User: The target is the putative Se/S carrier protein-like domain-containing protein from Eubacteriales.

Target sequence: MVYLLTAFRSRAHTLRFYDLLRSYKVNCRVVNTPKEAKVGCGISVKCGPEASGYVNLSLLKTGFPTFIGVFKVTEEGGKKNFLKIF

Starting antibody Fv, heavy (HC) and light (LC) chains, each numbered sequentially: VH: QVQLVQSGAEVRKPGASVTVSCKTSGYTFTDSAIVWVRQAPGQGLEWMGVIDPYDGNSYFAQKFKGRVTLTRDTSTSTVFMELSSLRSDDTAIYYCAREYSDDSDDNYYDILDFWGQGTLVTVSS VL: DIVMTQSPLSLPVTPGEAASISCRSSQSLLTTRGNIYLDWYLQKPGQSPQLLIYLDSNRYTGVPHRFSGSGSGTEFTLKISRVEAEDVGVYYCMQDLDQRTFGQGTKVEIK

Structure prediction before any mutation:
């Protein structure tokens, strides 16, 4: 299973980014950040990997100053692997 | 008390650069982003960009990309805005403002709650 | 870019009477979570802007209750129930759903 997580230090910025993506009809939701990610934030924006180009465009266009990164999450045998792709 | 104090008025010729400082006090400098907004004479407000003093990461309105640089000095709690390749239509009052983000469970919002006094930059030949 | 259009651009008022300022956005500022990303600022003569209303209808700390905001996704109104002399200045709406853009401003003056 593969999905993207976009993380910010600010919960307000996480929710604003979610609202921005939804305003453009991107399928996404707010989730509790998995502890395995080790990024030290409480919530993140989750979307499918098909949204990666739009996530990049939205981040470049709007700019959120507490942005941490975009992580590609792969789940194999009950283990999650996190790869920072942006 | 939260306070943002900007450097004094500047006069420049076209093609030059200018730097405006914004010294903060009354809160933890790295906890809030600093936004820059300008106002040309007799005109409205225009957003320019934002810097996160925590790591220096910055973002700019597309119109200013390539001409604006935002930096900070954490030892003095000060943000700097440099605008290069000045034109006469860059004559404006430049404001810094604090972006406050409420991270409490029920009230997630961003606001520009404290503003500097403004710095007049005049670009004339 | 989201364009913000204010009306009127100039609003002479009599003290003690109500005033109403309109703002329109080129796209909806109401989102799936129910937030409305529209703020109102006042810039008094010779001063920096100050926040009045955030997220459409929330008064910022210390803002008098005579100020109220409301909106419907693309149409927004700031009302001043009883204008006072200290309310003169230029009122700006601002969206911050996608970047930040301001309306042109509405200058409120005592006549």
């Amino acid at each position: 299973m593969v999905y993207l997580l976009t993380a910010f230090r600010s919960r307000a910025h996480t929710l604003r980014f979610y609202d921005l993506l939804r305003s453009y009809k991107v399928n996404c939701r707010v989730v509790n950040t998995p502890k395995e990610a080790k990024v030290g934030c409480g919530i993140s924006v989750k979307c499918g990997p098909e949204a990666s180009g739009y996530v990049n465009l939205s981040l470049l266009k709007t700019g959120f100053p507490t942005f941490i990164g975009v992580f590609k999450v792969t789940e194999e045998g009950g283990k999650k692997n996190f790869l920072k792709i942006f | 008390q939260v306070q943002l104090v900007q450097s004094g008025a500047e006069v420049r010729k076209p093609g030059a650069s200018v730097t405006v400082s914004c010294k903060t006090s009354g809160y933890t400098f790295t906890d809030s982003a600093i936004v820059w907004v300008r106002q040309a004479p007799g005109q409205g407000l225009e957003w320019m960009g934002v810097i996160d003093p925590y790591d220096g990461n910055s973002y700019f309105a597309q119109k200013f990309k390539g001409r604006v640089t935002l930096t900070r000095d954490t030892s003095t709690s000060t943000v700097f805005m440099e605008l290069s390749s000045l034109r006469s239509d860059d004559t404006a009052i430049y404001y810094c403002a604090r972006e406050y983000s409420d991270d409490s469970d029920d009230n997630y919002y961003d606001i520009l709650d404290f503003w500097g006094q403004g710095t007049l930059v005049t670009v004339s030949s | 870019d989201i364009v913000m259009t204010q009306s009127p651009l100039s609003l002479p008022v009599t003290p003690g009477e109500a005033a109403s300022i309109s703002c329109r956005s080129s796209q909806s500022l109401l989102t799936t979570r129910g937030n409305i990303y529209l703020d109102w600022y006042l810039q008094k003569p010779g001063q920096s802007p100050q926040l009045l209303i955030y997220l459409d209808s929330n008064r910022y700390t210390g803002v008098p209750h005579r100020f109220s905001g409301s909106g419907s996704g693309t149409e927004f109104t700031l009302k001043i129930s009883r204008v006072e002399a200290e309310d003169v200045g230029v009122y700006y709406c601002m969206q911050d759903l996608d970047q930040r853009t301001f309306g042109q401003g509405t200058k409120v003056e005592i006549k």

Advisor: All structures and outcomes here are a model's predictions, plausible but untested by experiment.

User: What does LC R33E do?

Advisor: Predicted binding is weaker. In CDR-L1, LC R33 lies against target L15, Y18 and D19, forming a salt bridge with D19. Glutamate probably turns that attraction into repulsion, though the model cannot place this candidate reliably.

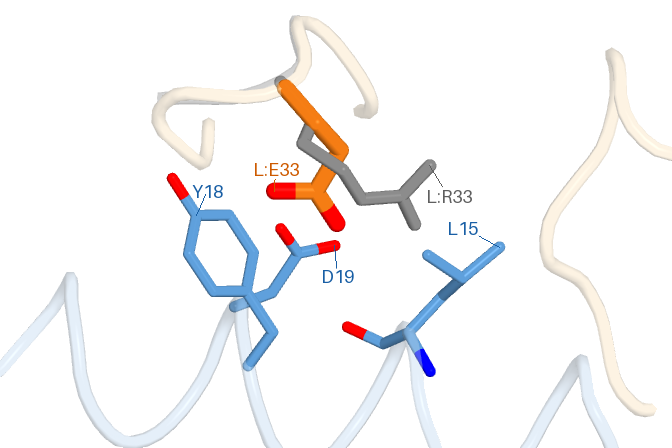
LC R33E superimposed on the incumbent's pose near target L15, Y18 and D19, with the old side chain gray, the new one orange and target residues blue. Here and below, any dashes link polar atoms that lie close in one sampled model; the text follows the consensus of the predictions, so the two can differ.

User: And HC Y54D + LC R33W + LC D96Y?

Advisor: Predicted affinity decreases sharply. Originally, HC Y54 rests on target R9, while LC R33 and LC D96 form salt bridges with target D19 and R16. Neither LC replacement carries a charge to sustain its pairing, but the new pose is uncertain and no mutation can be singled out.

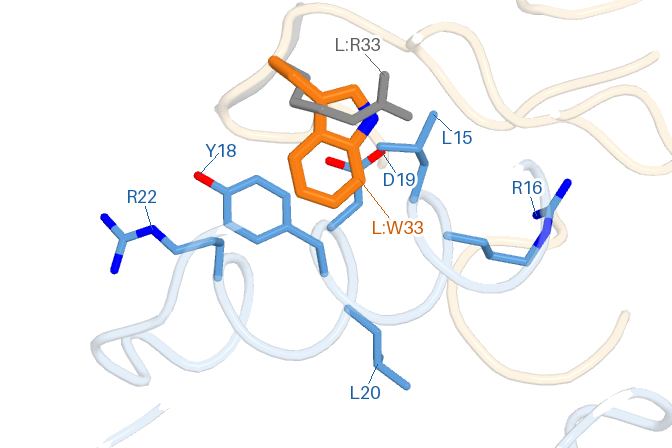
LC R33W overlaid on the incumbent's pose near target L15, Y18, D19 and R22.

User: How does HC Y108I fare?

Advisor: Predicted binding is essentially unchanged. Isoleucine covers target R11, A12 and L15 as tyrosine does, suggesting that this CDR-H3 position needs no aromatic ring. Elsewhere, HC D105 gains a salt bridge with target R11, and LC D96 loses its bridge with target R16.

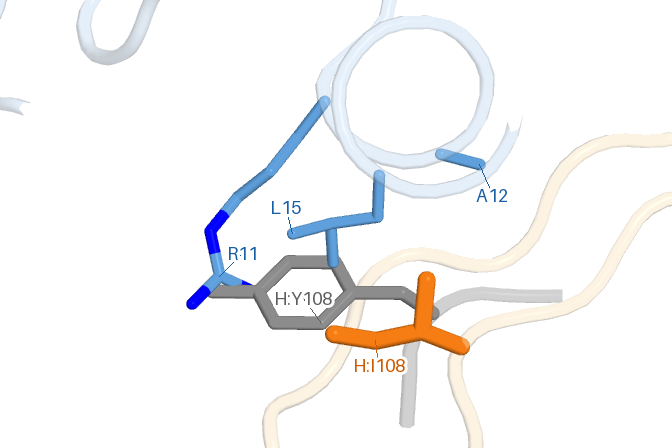
HC Y108I beside target R11, A12 and L15.

User: What about LC R33D?

Advisor: The modelled interface deteriorates badly, leaving no dependable pose. Like glutamate, aspartate brings a negative charge toward target D19. Being shorter, it may also preserve less of arginine's packing against target L15 and Y18.

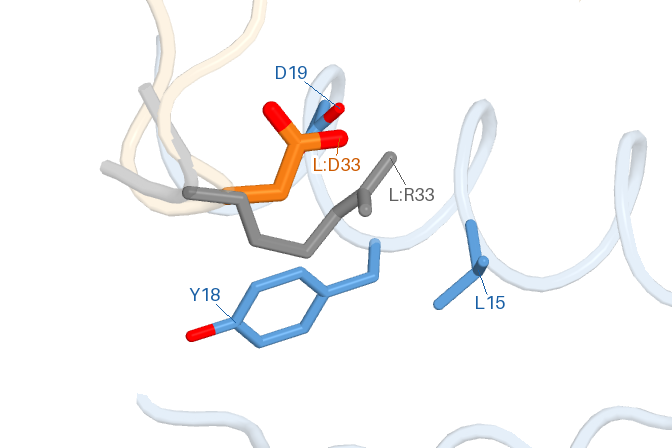
LC R33D overlaid on the incumbent's pose near target L15, Y18 and D19.

User: What happens with LC T32S?

Advisor: Predicted binding is reduced. Threonine leans on target R22, and serine lacks a methyl group that may support this contact. With the new pose unresolved, that explanation is tentative.

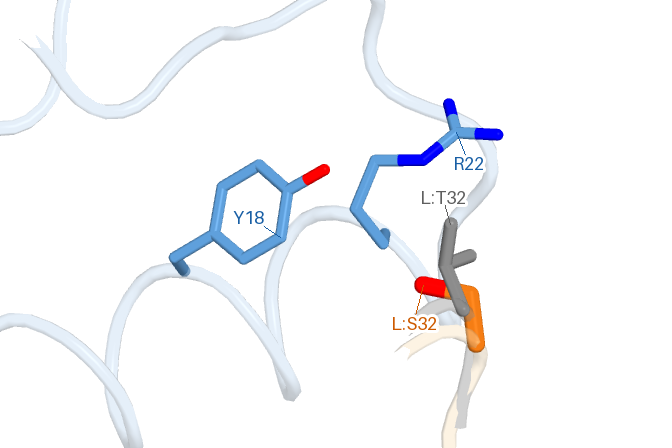
LC T32S beside target Y18 and R22.

User: And LC Y37D?

Advisor: Predicted binding is much weaker. This CDR-L1 tyrosine packs against target R16 and D19 and hydrogen-bonds to D19. The candidate has no trustworthy pose, but aspartate would remove the ring and bring another acid near D19.

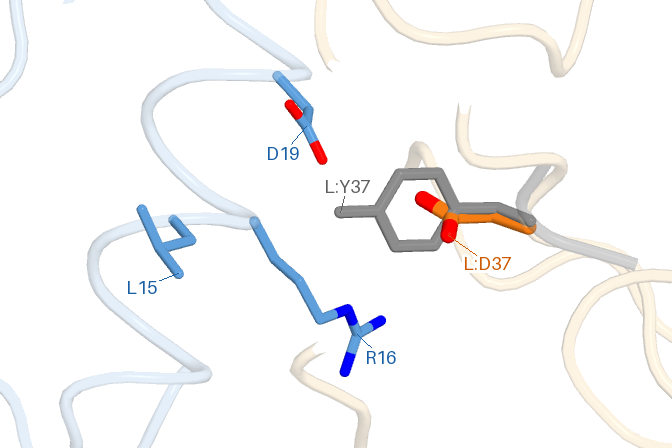
LC Y37D beside target L15, R16 and D19.

User: What does HC Y59V do?

Advisor: Predicted affinity decreases steeply. In CDR-H2, tyrosine lies across the target loop at G63, F64 and P65. Valine is probably too small to cover that surface, although its placement is uncertain.

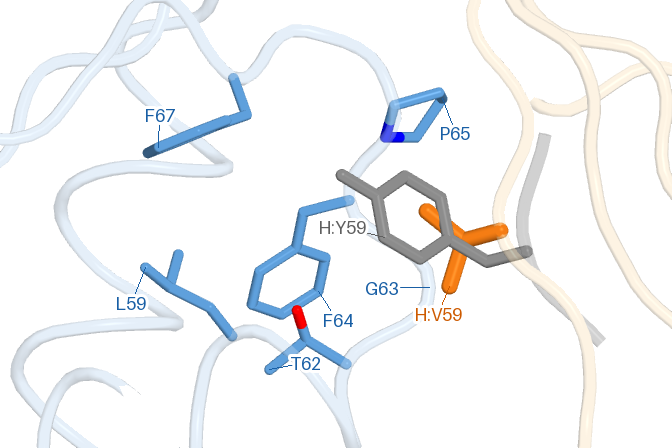
HC Y59V beside target G63, F64 and P65.

User: And HC Y59L?

Advisor: Again the modelled interface deteriorates greatly, with no settled pose. Leucine's extra length does not compensate, so hydrophobicity alone seems insufficient. Tyrosine's reach or flat ring may be what suits this loop.

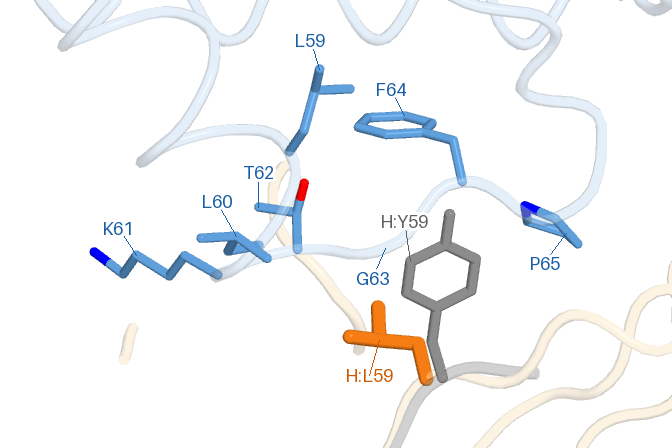
HC Y59L overlaid on the incumbent's pose near target G63, F64 and P65.

User: How about LC T32V + LC R33S + LC Y37R?

Advisor: Predicted binding is greatly reduced. These mutations replace the threonine touching target R22 and both side chains bonded to target D19. The new arginine could in principle pair with D19, but no reliable pose emerges, and the individual effects cannot be separated.

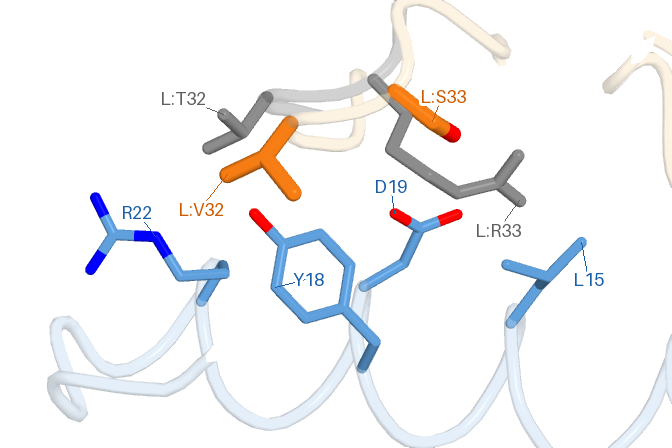
LC R33S and LC T32V overlaid on the incumbent's pose near target L15, Y18, D19 and R22.

User: What does HC N57K do?

Advisor: The modelled interface improves, making this candidate the incumbent. In CDR-H2, asparagine only grazes target P65, and lysine just brushes target F67 and I68. HC D52 gains a hydrogen bond to the backbone of target T66, while HC Y59 loses its packing on target F64 and P65. These mixed changes do not clearly explain the gain.

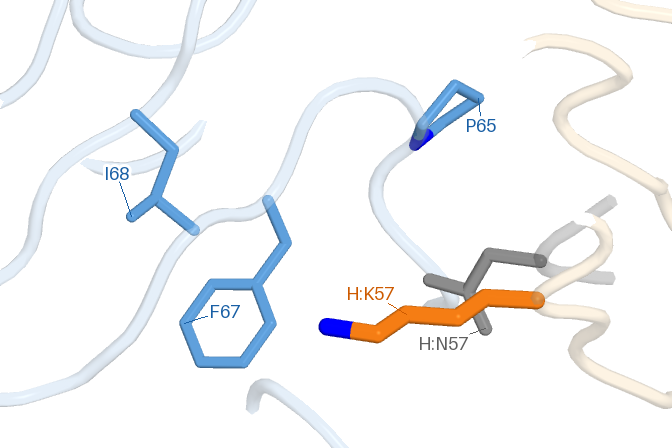
HC N57K beside target P65, F67 and I68.

User: What about adding LC D96L?

Advisor: Predicted affinity increases, and the mutation joins HC N57K in the incumbent. By now, this CDR-L3 aspartate hardly contacts target R16. Leucine packs against R16 and hydrogen-bonds to it through the backbone, suggesting that nonpolar contact serves better here than a loosely engaged charge. Among other shifts, HC D55 gains a salt bridge with target R9, while HC A33 loses contact with target P65.

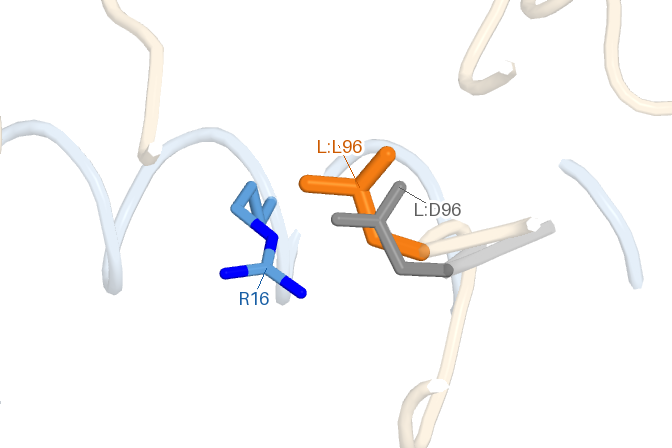
LC D96L beside target R16.

User: And LC D98G?

Advisor: Predicted binding stays about level, so the incumbent stands. Aspartate rests against target L20 and K61, whereas glycine only skims target R16, L20 and T62. New contacts, including LC L97 against target D19, may offset the losses, which include the salt bridge between HC D55 and target R9.

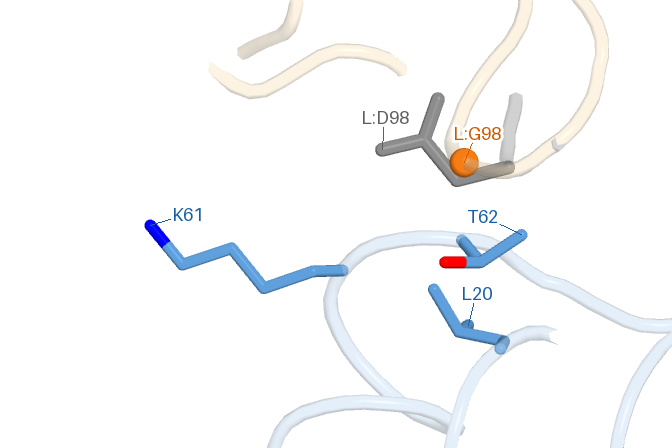
LC D98G beside target L20, K61 and T62.

User: What about HC Y108P + HC Y109N + LC D98G?

Advisor: Predicted binding is stronger, and all three mutations enter the incumbent. HC P108 packs against target A12 and L15, where tyrosine was covering only L15. HC position 109 scarcely touches target A12 before or after, and LC G98 again gives up the packing on target L20 and K61. Elsewhere, HC D103 gains a hydrogen bond to target S10, though HC K57 now sits near the like-charged target K84.

Since LC D98G alone is neutral, the HC pair probably contributes, perhaps by reshaping or stiffening CDR-H3. Neither member can be credited individually.

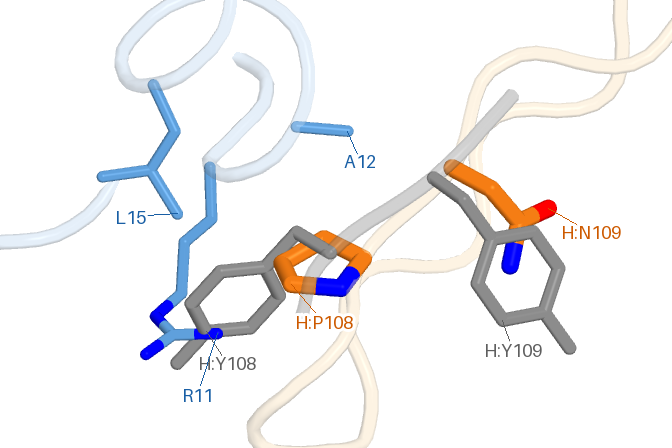
HC Y108P and HC Y109N beside target R11, A12 and L15.

User: How does HC D102Y + HC D105E + LC T32I fare?

Advisor: Predicted affinity decreases, so the incumbent stays. HC E105 trades a backbone hydrogen bond to target R11 for a salt bridge, and LC I32 packs on target R22, which threonine now only grazes. However, HC Y102 finds no stable contact, where aspartate lightly touches target A12. HC E99 also loses its salt bridge with target R16, and HC D103 its hydrogen bond to target S10. Those CDR-H3 losses may outweigh the gains, though the responsible mutation is unclear.

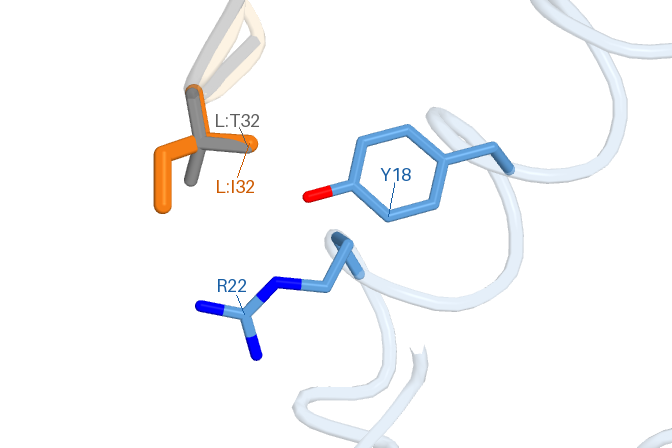
LC T32I beside target Y18 and R22.

User: And HC D52S + HC D105G + HC P108S?

Advisor: Predicted binding is about the same, and the incumbent is retained. HC S52 replaces a salt bridge to target R9 with a hydrogen bond and still packs on target P65. HC G105 keeps the backbone bond to target R11, while HC position 108 shifts from target A12 and L15 to L15 and R16. New salt bridges, HC D55 with target R9 and HC D106 with target R11, may compensate for the removed acids.

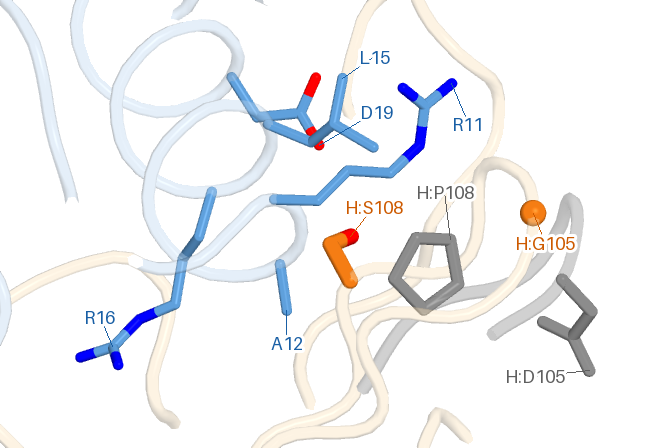
HC P108S and HC D105G beside target R11, A12, L15 and R16.

User: Which design is best overall?

Advisor: It is the one carrying HC N57K + HC Y108P + HC Y109N + LC D96L + LC D98G. Its predicted binding is much stronger than the starting design's, and the model is confident of its interface.

Its sequence is: VH: QVQLVQSGAEVRKPGASVTVSCKTSGYTFTDSAIVWVRQAPGQGLEWMGVIDPYDGKSYFAQKFKGRVTLTRDTSTSTVFMELSSLRSDDTAIYYCAREYSDDSDDNPNDILDFWGQGTLVTVSS VL: DIVMTQSPLSLPVTPGEAASISCRSSQSLLTTRGNIYLDWYLQKPGQSPQLLIYLDSNRYTGVPHRFSGSGSGTEFTLKISRVEAEDVGVYYCMQLLGQRTFGQGTKVEIK

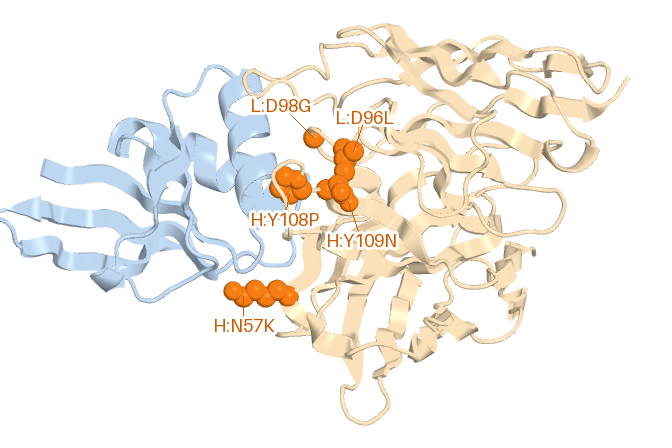
The whole final complex, with the target pale blue, the binder pale orange and side chains that differ from the start as orange spheres.

User: What does this target want from a binder?

Advisor: The predictions favor a close grip on the target helix around R16 and D19. Target D19 is best met by the long, positive LC R33 and the hydrogen-bonding ring of LC Y37. Target R16 takes salt bridges from HC E99 and HC D110, plus nonpolar packing from LC L96. HC D103 supplies hydrogen bonds along target S10 to A12.

At the target loop from G63 to P65, the model prefers tyrosine at HC 59, with HC A33 and HC V50 packing against P65. Lysine is favored over asparagine at HC 57, for unclear reasons. HC 108 accepts varied side chains against target L15, and LC 98 can do without one.

The mutations to avoid, by these predictions, are acids at LC 33, aspartate at LC 37, valine or leucine at HC 59, and serine at LC 32.